# Mutating a nanobody against the bacterial ribonuclease P protein

The target was the protein component of bacterial ribonuclease P.

Target sequence: MVPAQNRLKGAKEIKLLFEKGRGAFGILCGIKYRKNNLKISRFAFVVGLKVSKSAVKRNTAKRRLREAVRKHIKETKPGLDVAIIAKQAIIEAKFDQIEKDVVGLFKKIGLL

Starting nanobody, numbered sequentially along the chain: EVQLVESGGGLVQAGGSLRLFCAASGFIFSNFNFAWLRQAPGKRREWVALIDWDGSIKYADSVKDRFTISRDNAKNTVSLQMNSLKPEDTAIYFCARLFLDSPDLWGQGTQVTVSS

In silico complex, binder last:
């Protein structure tokens, strides 16, 4: 459960990250990010149908990504909007692997 | 201006090859997934091939092993190499940008005609 102030909402805002943001790849997920000029960073979680046809598995992956971010949110620097996009490999991954992938990406983009 | 422009279509005999190109502009190409779709006269548009921003590829069963999709992030292009063409491949071929698994930007299309 990411705090409400740290949630990036709205299809238009997420689309802007895809149209104008930078990207980085991990093993289990990727990210797209852009400066927001706010005193906080905001996060969106994207798990598409290509990751799994099972809604249960997609919702589980989404919750696990949210938890990985929540655990580190107080340590994140302000000022970025970030979309975290699951890859298919996330479905069979352990939480520790997901967390390491997320933290590694956050360090790569200067968020941690 | 945000756009996709297809090229490379034409008339070819069965068994021949064509290579289609899709040039993208006005957005960060490397951030998006792309697809080729086609529409034969009187039929609904069908997907042909998909390439994700991470390089993952999928094909429709009807073109598998004959068509190859690729992307060049440095040149902002998507390509479709079409080999062993059949008359049933005759269609207008469209390049599409995908957002959240749905096309949100289309090219004008390029005609491919395969004669017997």

All structures and binding changes here came from computational prediction, not from measurement.

## 1. F32I + F99Y

Predicted affinity fell with F32I + F99Y. In the starting nanobody, both phenylalanines lay against a target helix, F32 in CDR1 on F18 and E19, and F99 in CDR3 on I14, K15 and F18. The variant could not be placed reliably, and either mutation could have been responsible. The starting design remained the current lead.

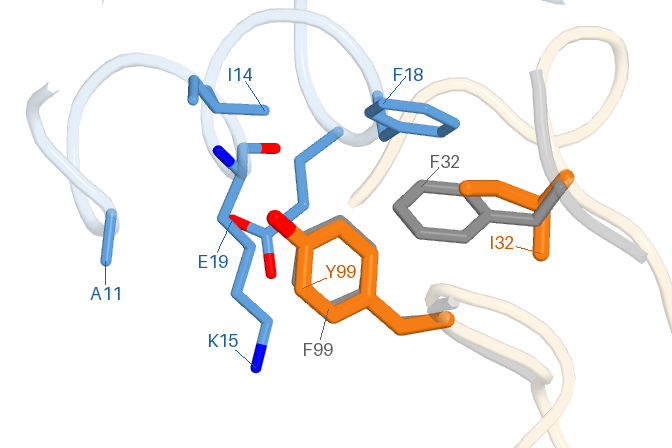
F32I and F99Y beside target I14, K15, F18 and E19, with old side chains gray, new ones orange and target residues blue. Only one of the repeated predictions is pictured each time, with dashes for its possible hydrogen bonds; only those that persist from model to model count as bonds in the text.

## 2. I28N + D54Y

I28N + D54Y came out ahead in the prediction and became the current lead. N28 kept the backbone hydrogen bond to target E19 and traded isoleucine's packing on E19 and K20 for a hydrogen bond to the G21 backbone. In CDR2, Y54 still rested on target F25 and also reached K87. Either the amide's new bond or the ring's broader packing could explain the gain.

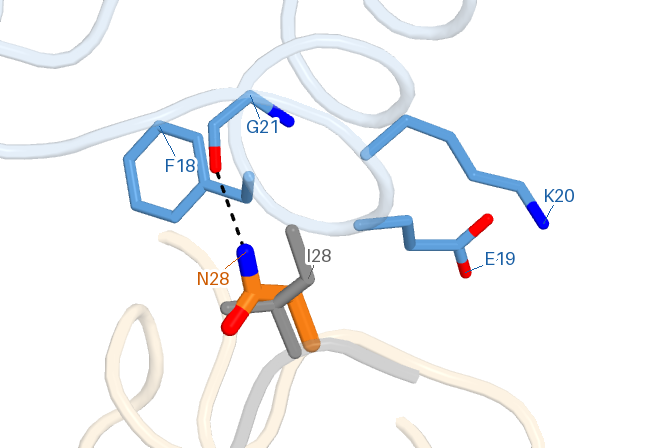
I28N next to target F18, E19, K20 and G21.

## 3. Y54I + R97K

Y54I + R97K was predicted to be severely damaging. The lead's Y54 had packed against target F25 and K87, while its R97 formed a salt bridge with target E19. No dependable pose emerged for the variant. Lysine keeps the charge but lacks arginine's reach and forked end, which may have mattered, as may losing the ring at 54.

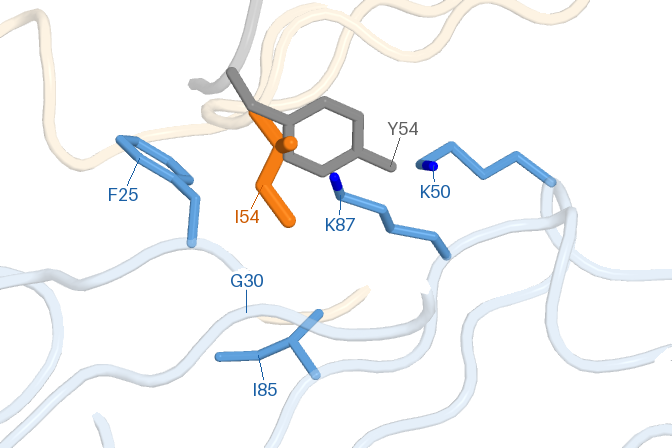
Y54I among target F25, G30, I85 and K87.

## 4. L100T + D104S

With L100T + D104S, predicted affinity dropped sharply. Binder L100 had made hydrophobic contact with target V46, and binder D104 had paired with target K15. Small, neutral, polar replacements would probably weaken both interactions, though their placement was too uncertain to confirm this.

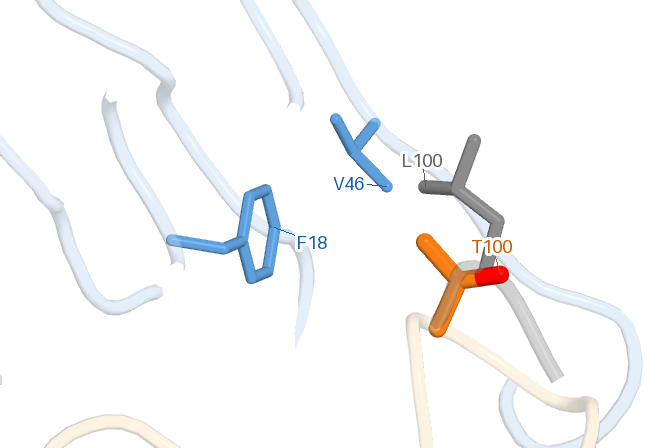
L100T near target F18 and V46.

## 5. N31K + Y54F

N31K + Y54F finished far behind in the prediction. The lead's N31 had hydrogen-bonded to the backbone of target F18 and G21, packed against F18 and K32, and bonded to K32 through its own backbone. The variant's contacts were unresolved. Replacing that compact amide with a long cation beside target K32 seems a likelier cause than removing the hydroxyl at 54.

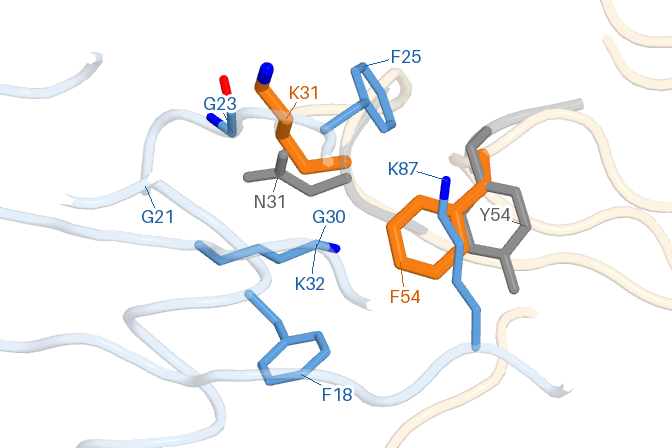
N31K and Y54F with target F18, G21, F25, K32 and K87.

## 6. N31S + R97N

N31S + R97N was predicted to be strongly deleterious, and it yielded no trustworthy complex. Serine may be too short to reproduce the bonds from binder N31 to target F18 and G21. Neutral asparagine at 97 also cannot form a salt bridge with target E19.

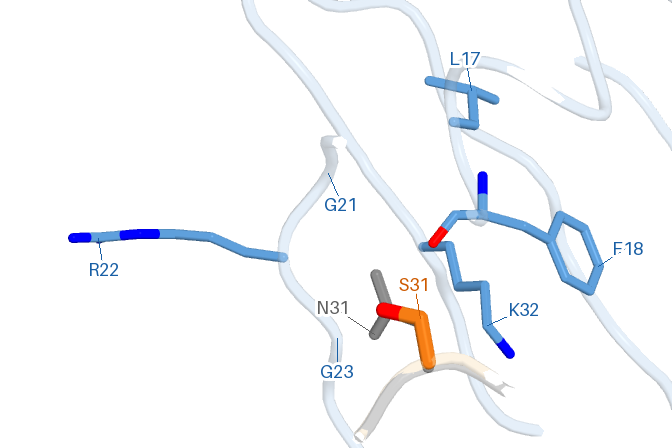
N31S near target F18, G21 and K32, with the variant laid onto the earlier design's pose.

## 7. N33L + F99W

Predicted affinity fell steeply for N33L + F99W. Binder N33 had only grazed target K50, whereas F99 sat against the target helix at I14, K15 and F18. The larger indole may have crowded that surface, or leucine may have disturbed CDR1, but no reliable pose was available to distinguish these.

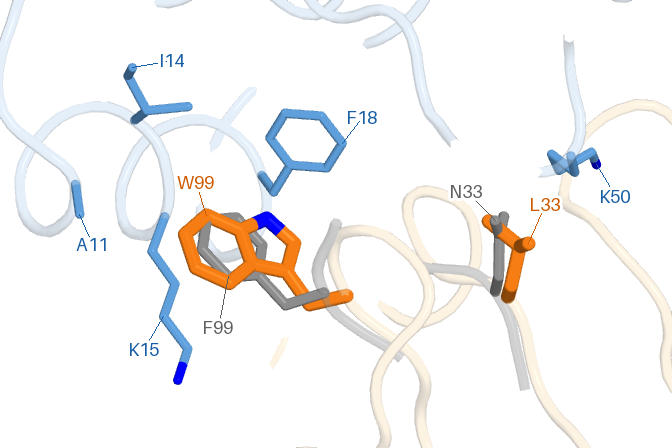
N33L and F99W with target I14, K15, F18 and K50.

## 8. Y54D + F99Y

Y54D + F99Y was predicted to be beneficial. The restored aspartate at 54 kept the packing on target F25 and K87 and added a salt bridge to K87. Y99 lost contact with target I14 but stayed on K15 and F18 and hydrogen-bonded to the K15 backbone. Binder D101 also gained packing against target K50.

Either new polar interaction could have helped. The result also cast suspicion on F32I in variant 1, although the backgrounds differed. The current lead now carried I28N + F99Y relative to the start.

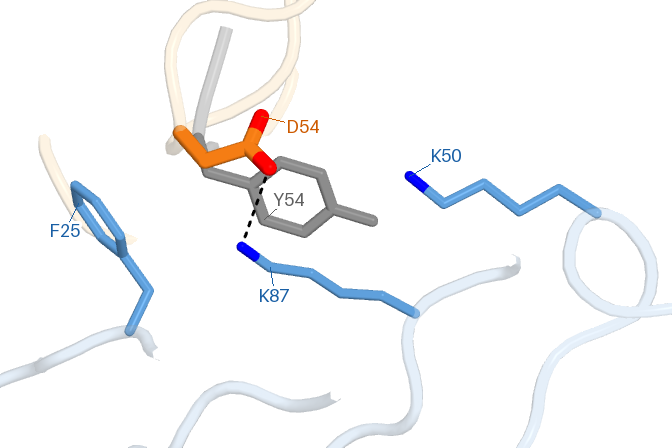
Y54D beside target F25, K50 and K87.

## 9. L100D + D101G

L100D + D101G came out well behind the current lead in the prediction. Binder L100 had only brushed target F18 and V46, but D101 had formed a salt bridge with target K50 and hydrogen bonds to the L49 and K50 backbone. The variant had no convincing binding mode. Shifting the acid by one position may have broken that network, and glycine may have loosened CDR3.

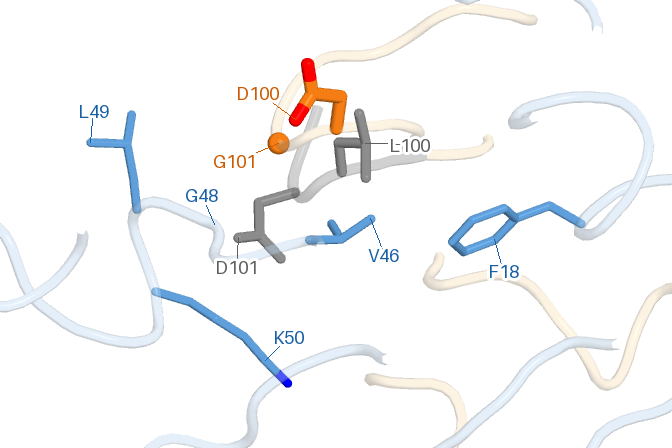
L100D and D101G near target F18, V46, L49 and K50.

## 10. N31K + F32Y

N31K + F32Y was predicted to be highly damaging. The lead's N31 had bonded to the target backbone while its F32 packed on target F18 and E19, and neither replacement could be located with confidence. A second large loss with N31K strengthened the case against lysine there, without clearing the added hydroxyl at 32.

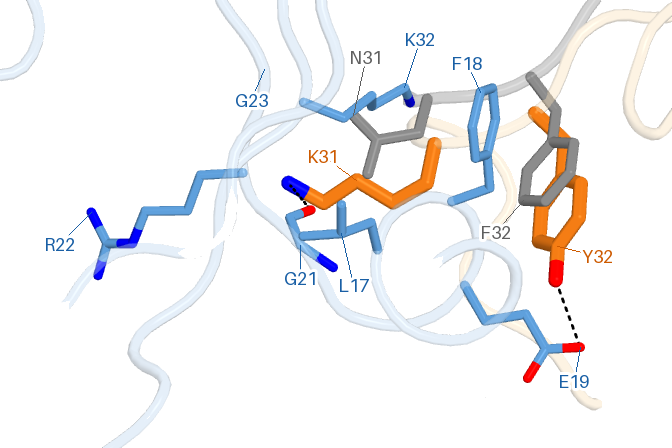
N31K and F32Y alongside target F18, E19, G21 and K32.

## 11. F32H + R97D

F32H + R97D sent predicted affinity far down. Binder R97 had sat near the like charge of target K15, so an acid might seem attractive, but it would also face target E19, arginine's salt-bridge partner. Histidine would meanwhile offer target F18 a more polar ring than F32 had. Both explanations are tentative, since the modelled complex was unreliable.

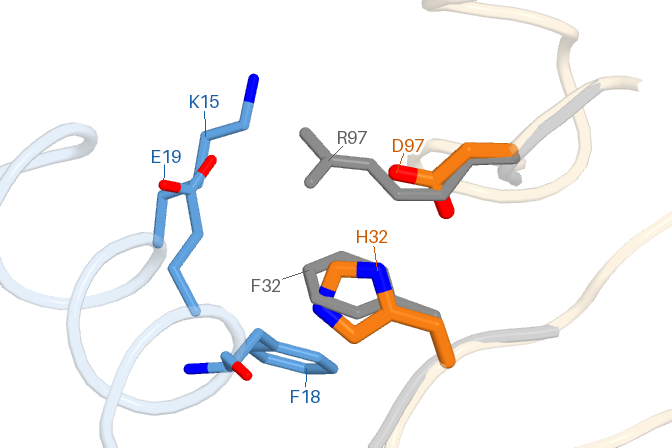
F32H and R97D near target K15, F18 and E19, with the variant superimposed on the earlier design's pose.

## 12. L100Q + D101R

The prediction put L100Q + D101R far behind, with no well-defined pose. Reversing the charge at binder position 101 plausibly turned attraction to target K50 into repulsion. Glutamine may also have been a poorer match for target F18 and V46, though L100 had touched them only lightly.

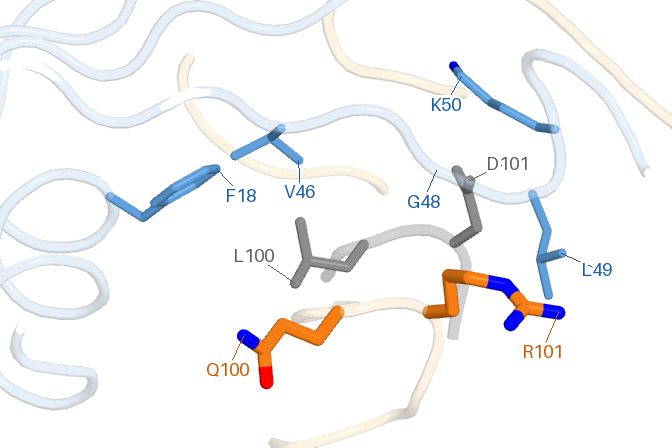
L100Q and D101R with target F18, V46, L49 and K50.

## 13. D52N + D54E

Predicted affinity rose with D52N + D54E, and both mutations joined the current lead. Binder D52 had formed a salt bridge with target K50, whereas N52 made no consistent target contact. E54 kept the packing on target F25 and the salt bridge to K87, but no longer packed against that lysine. These contacts do not explain the gain. Perhaps glutamate reached K87 with better geometry, or neutralizing 52 eased repulsion among the binder's acids.

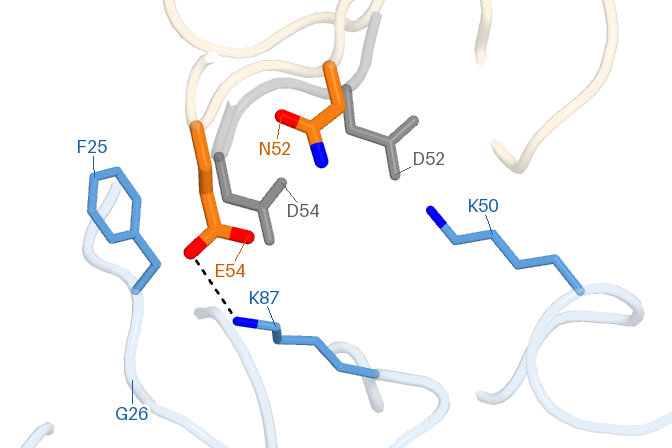
D52N and D54E beside target F25, G26, K50 and K87.

## 14. F27R + N31Y

F27R + N31Y was predicted to be very deleterious. Binder F27 had made only glancing contact with target E19, while N31 was closely engaged with target F18, G21 and K32. The new arrangement remained uncertain. Tyrosine was probably too bulky for the asparagine's site, though losing F27 could also have reshaped CDR1.

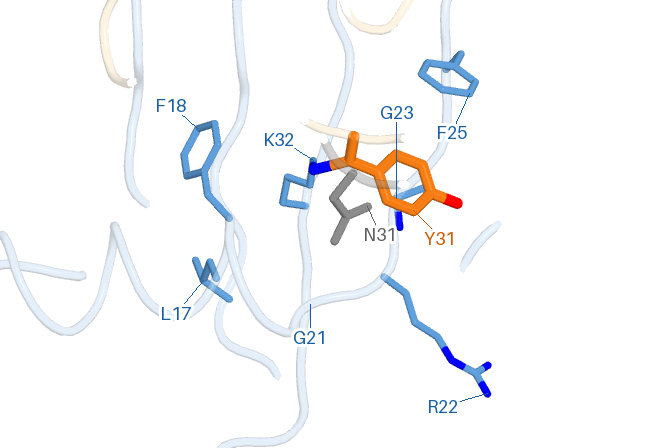
N31Y among target F18, G21, G23 and K32.

## 15. F27K + W53R

A large fall in predicted affinity followed F27K + W53R. The lead's W53 had covered target strand residues G23, A24, F25 and K32, while its F27 scarcely reached target E19. Although the variant's pose was undetermined, arginine would likely replace the indole's broad packing poorly and bring positive charge near target K32. F27K may have contributed too.

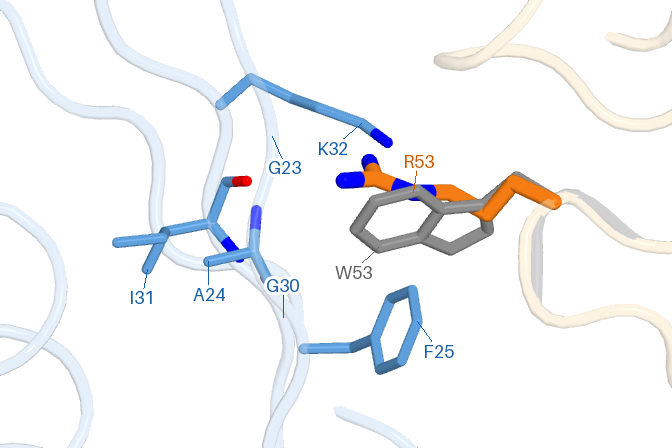
W53R by target G23, A24, F25 and K32, with the variant overlaid on the earlier design's pose.

## 16. R97Y + D101E

R97Y + D101E was predicted to be strongly damaging and gave no credible pose. Tyrosine cannot reproduce the salt bridge from binder R97 to target E19. Glutamate retains the charge that paired D101 with target K50, making R97Y the stronger suspect, although the acid's extra length could also have mattered.

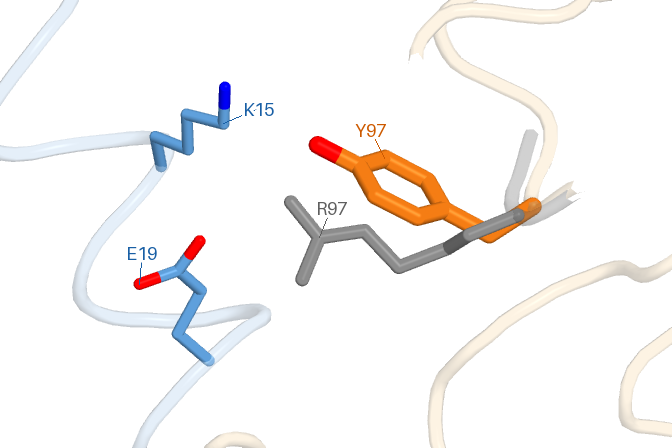
R97Y near target K15 and E19, with the variant placed onto the earlier design's pose.

## The final design and what the predictions favor

Variant 13 was the best overall, carrying I28N + D52N + D54E + F99Y. It came out far ahead of the starting nanobody in the prediction, with a confidently modelled interface.

Final sequence: EVQLVESGGGLVQAGGSLRLFCAASGFNFSNFNFAWLRQAPGKRREWVALINWEGSIKYADSVKDRFTISRDNAKNTVSLQMNSLKPEDTAIYFCARLYLDSPDLWGQGTQVTVSS

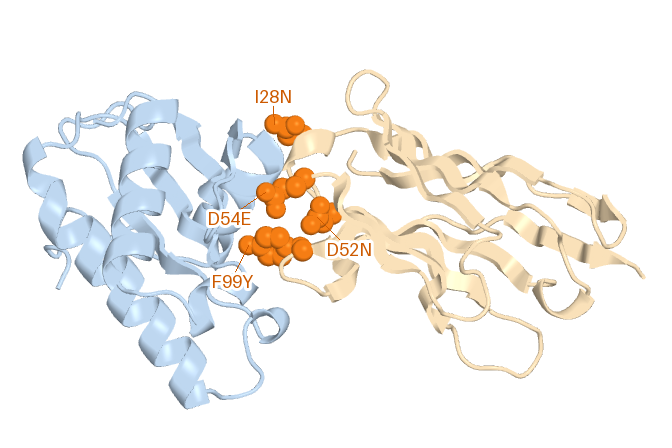
The final complex, with the target pale blue, the binder pale orange and the side chains of I28N, D52N, D54E and F99Y as orange spheres.

The predictions favor aromatic packing combined with hydrogen bonds to the target's backbone. Binder F32 and Y99 met the target helix around F18, and W53 covered the strand surface around F25. Small amides at binder positions 28 and 31 suited the target backbone from F18 to G21, while Y99 bonded to that of K15.

They also favor complementary charges: binder E54, D101 and D104 opposite target K87, K50 and K15, respectively, and binder R97 opposite target E19. Not every salt bridge was needed, since the best design gave up the one at binder position 52.

The predictions argue against replacing binder N31, F32 or R97, removing the CDR3 acids, making L100 polar, or putting cations near target lysines at binder positions 31, 53 and 101. Every variant changed two residues, so these preferences for individual positions remain inferences.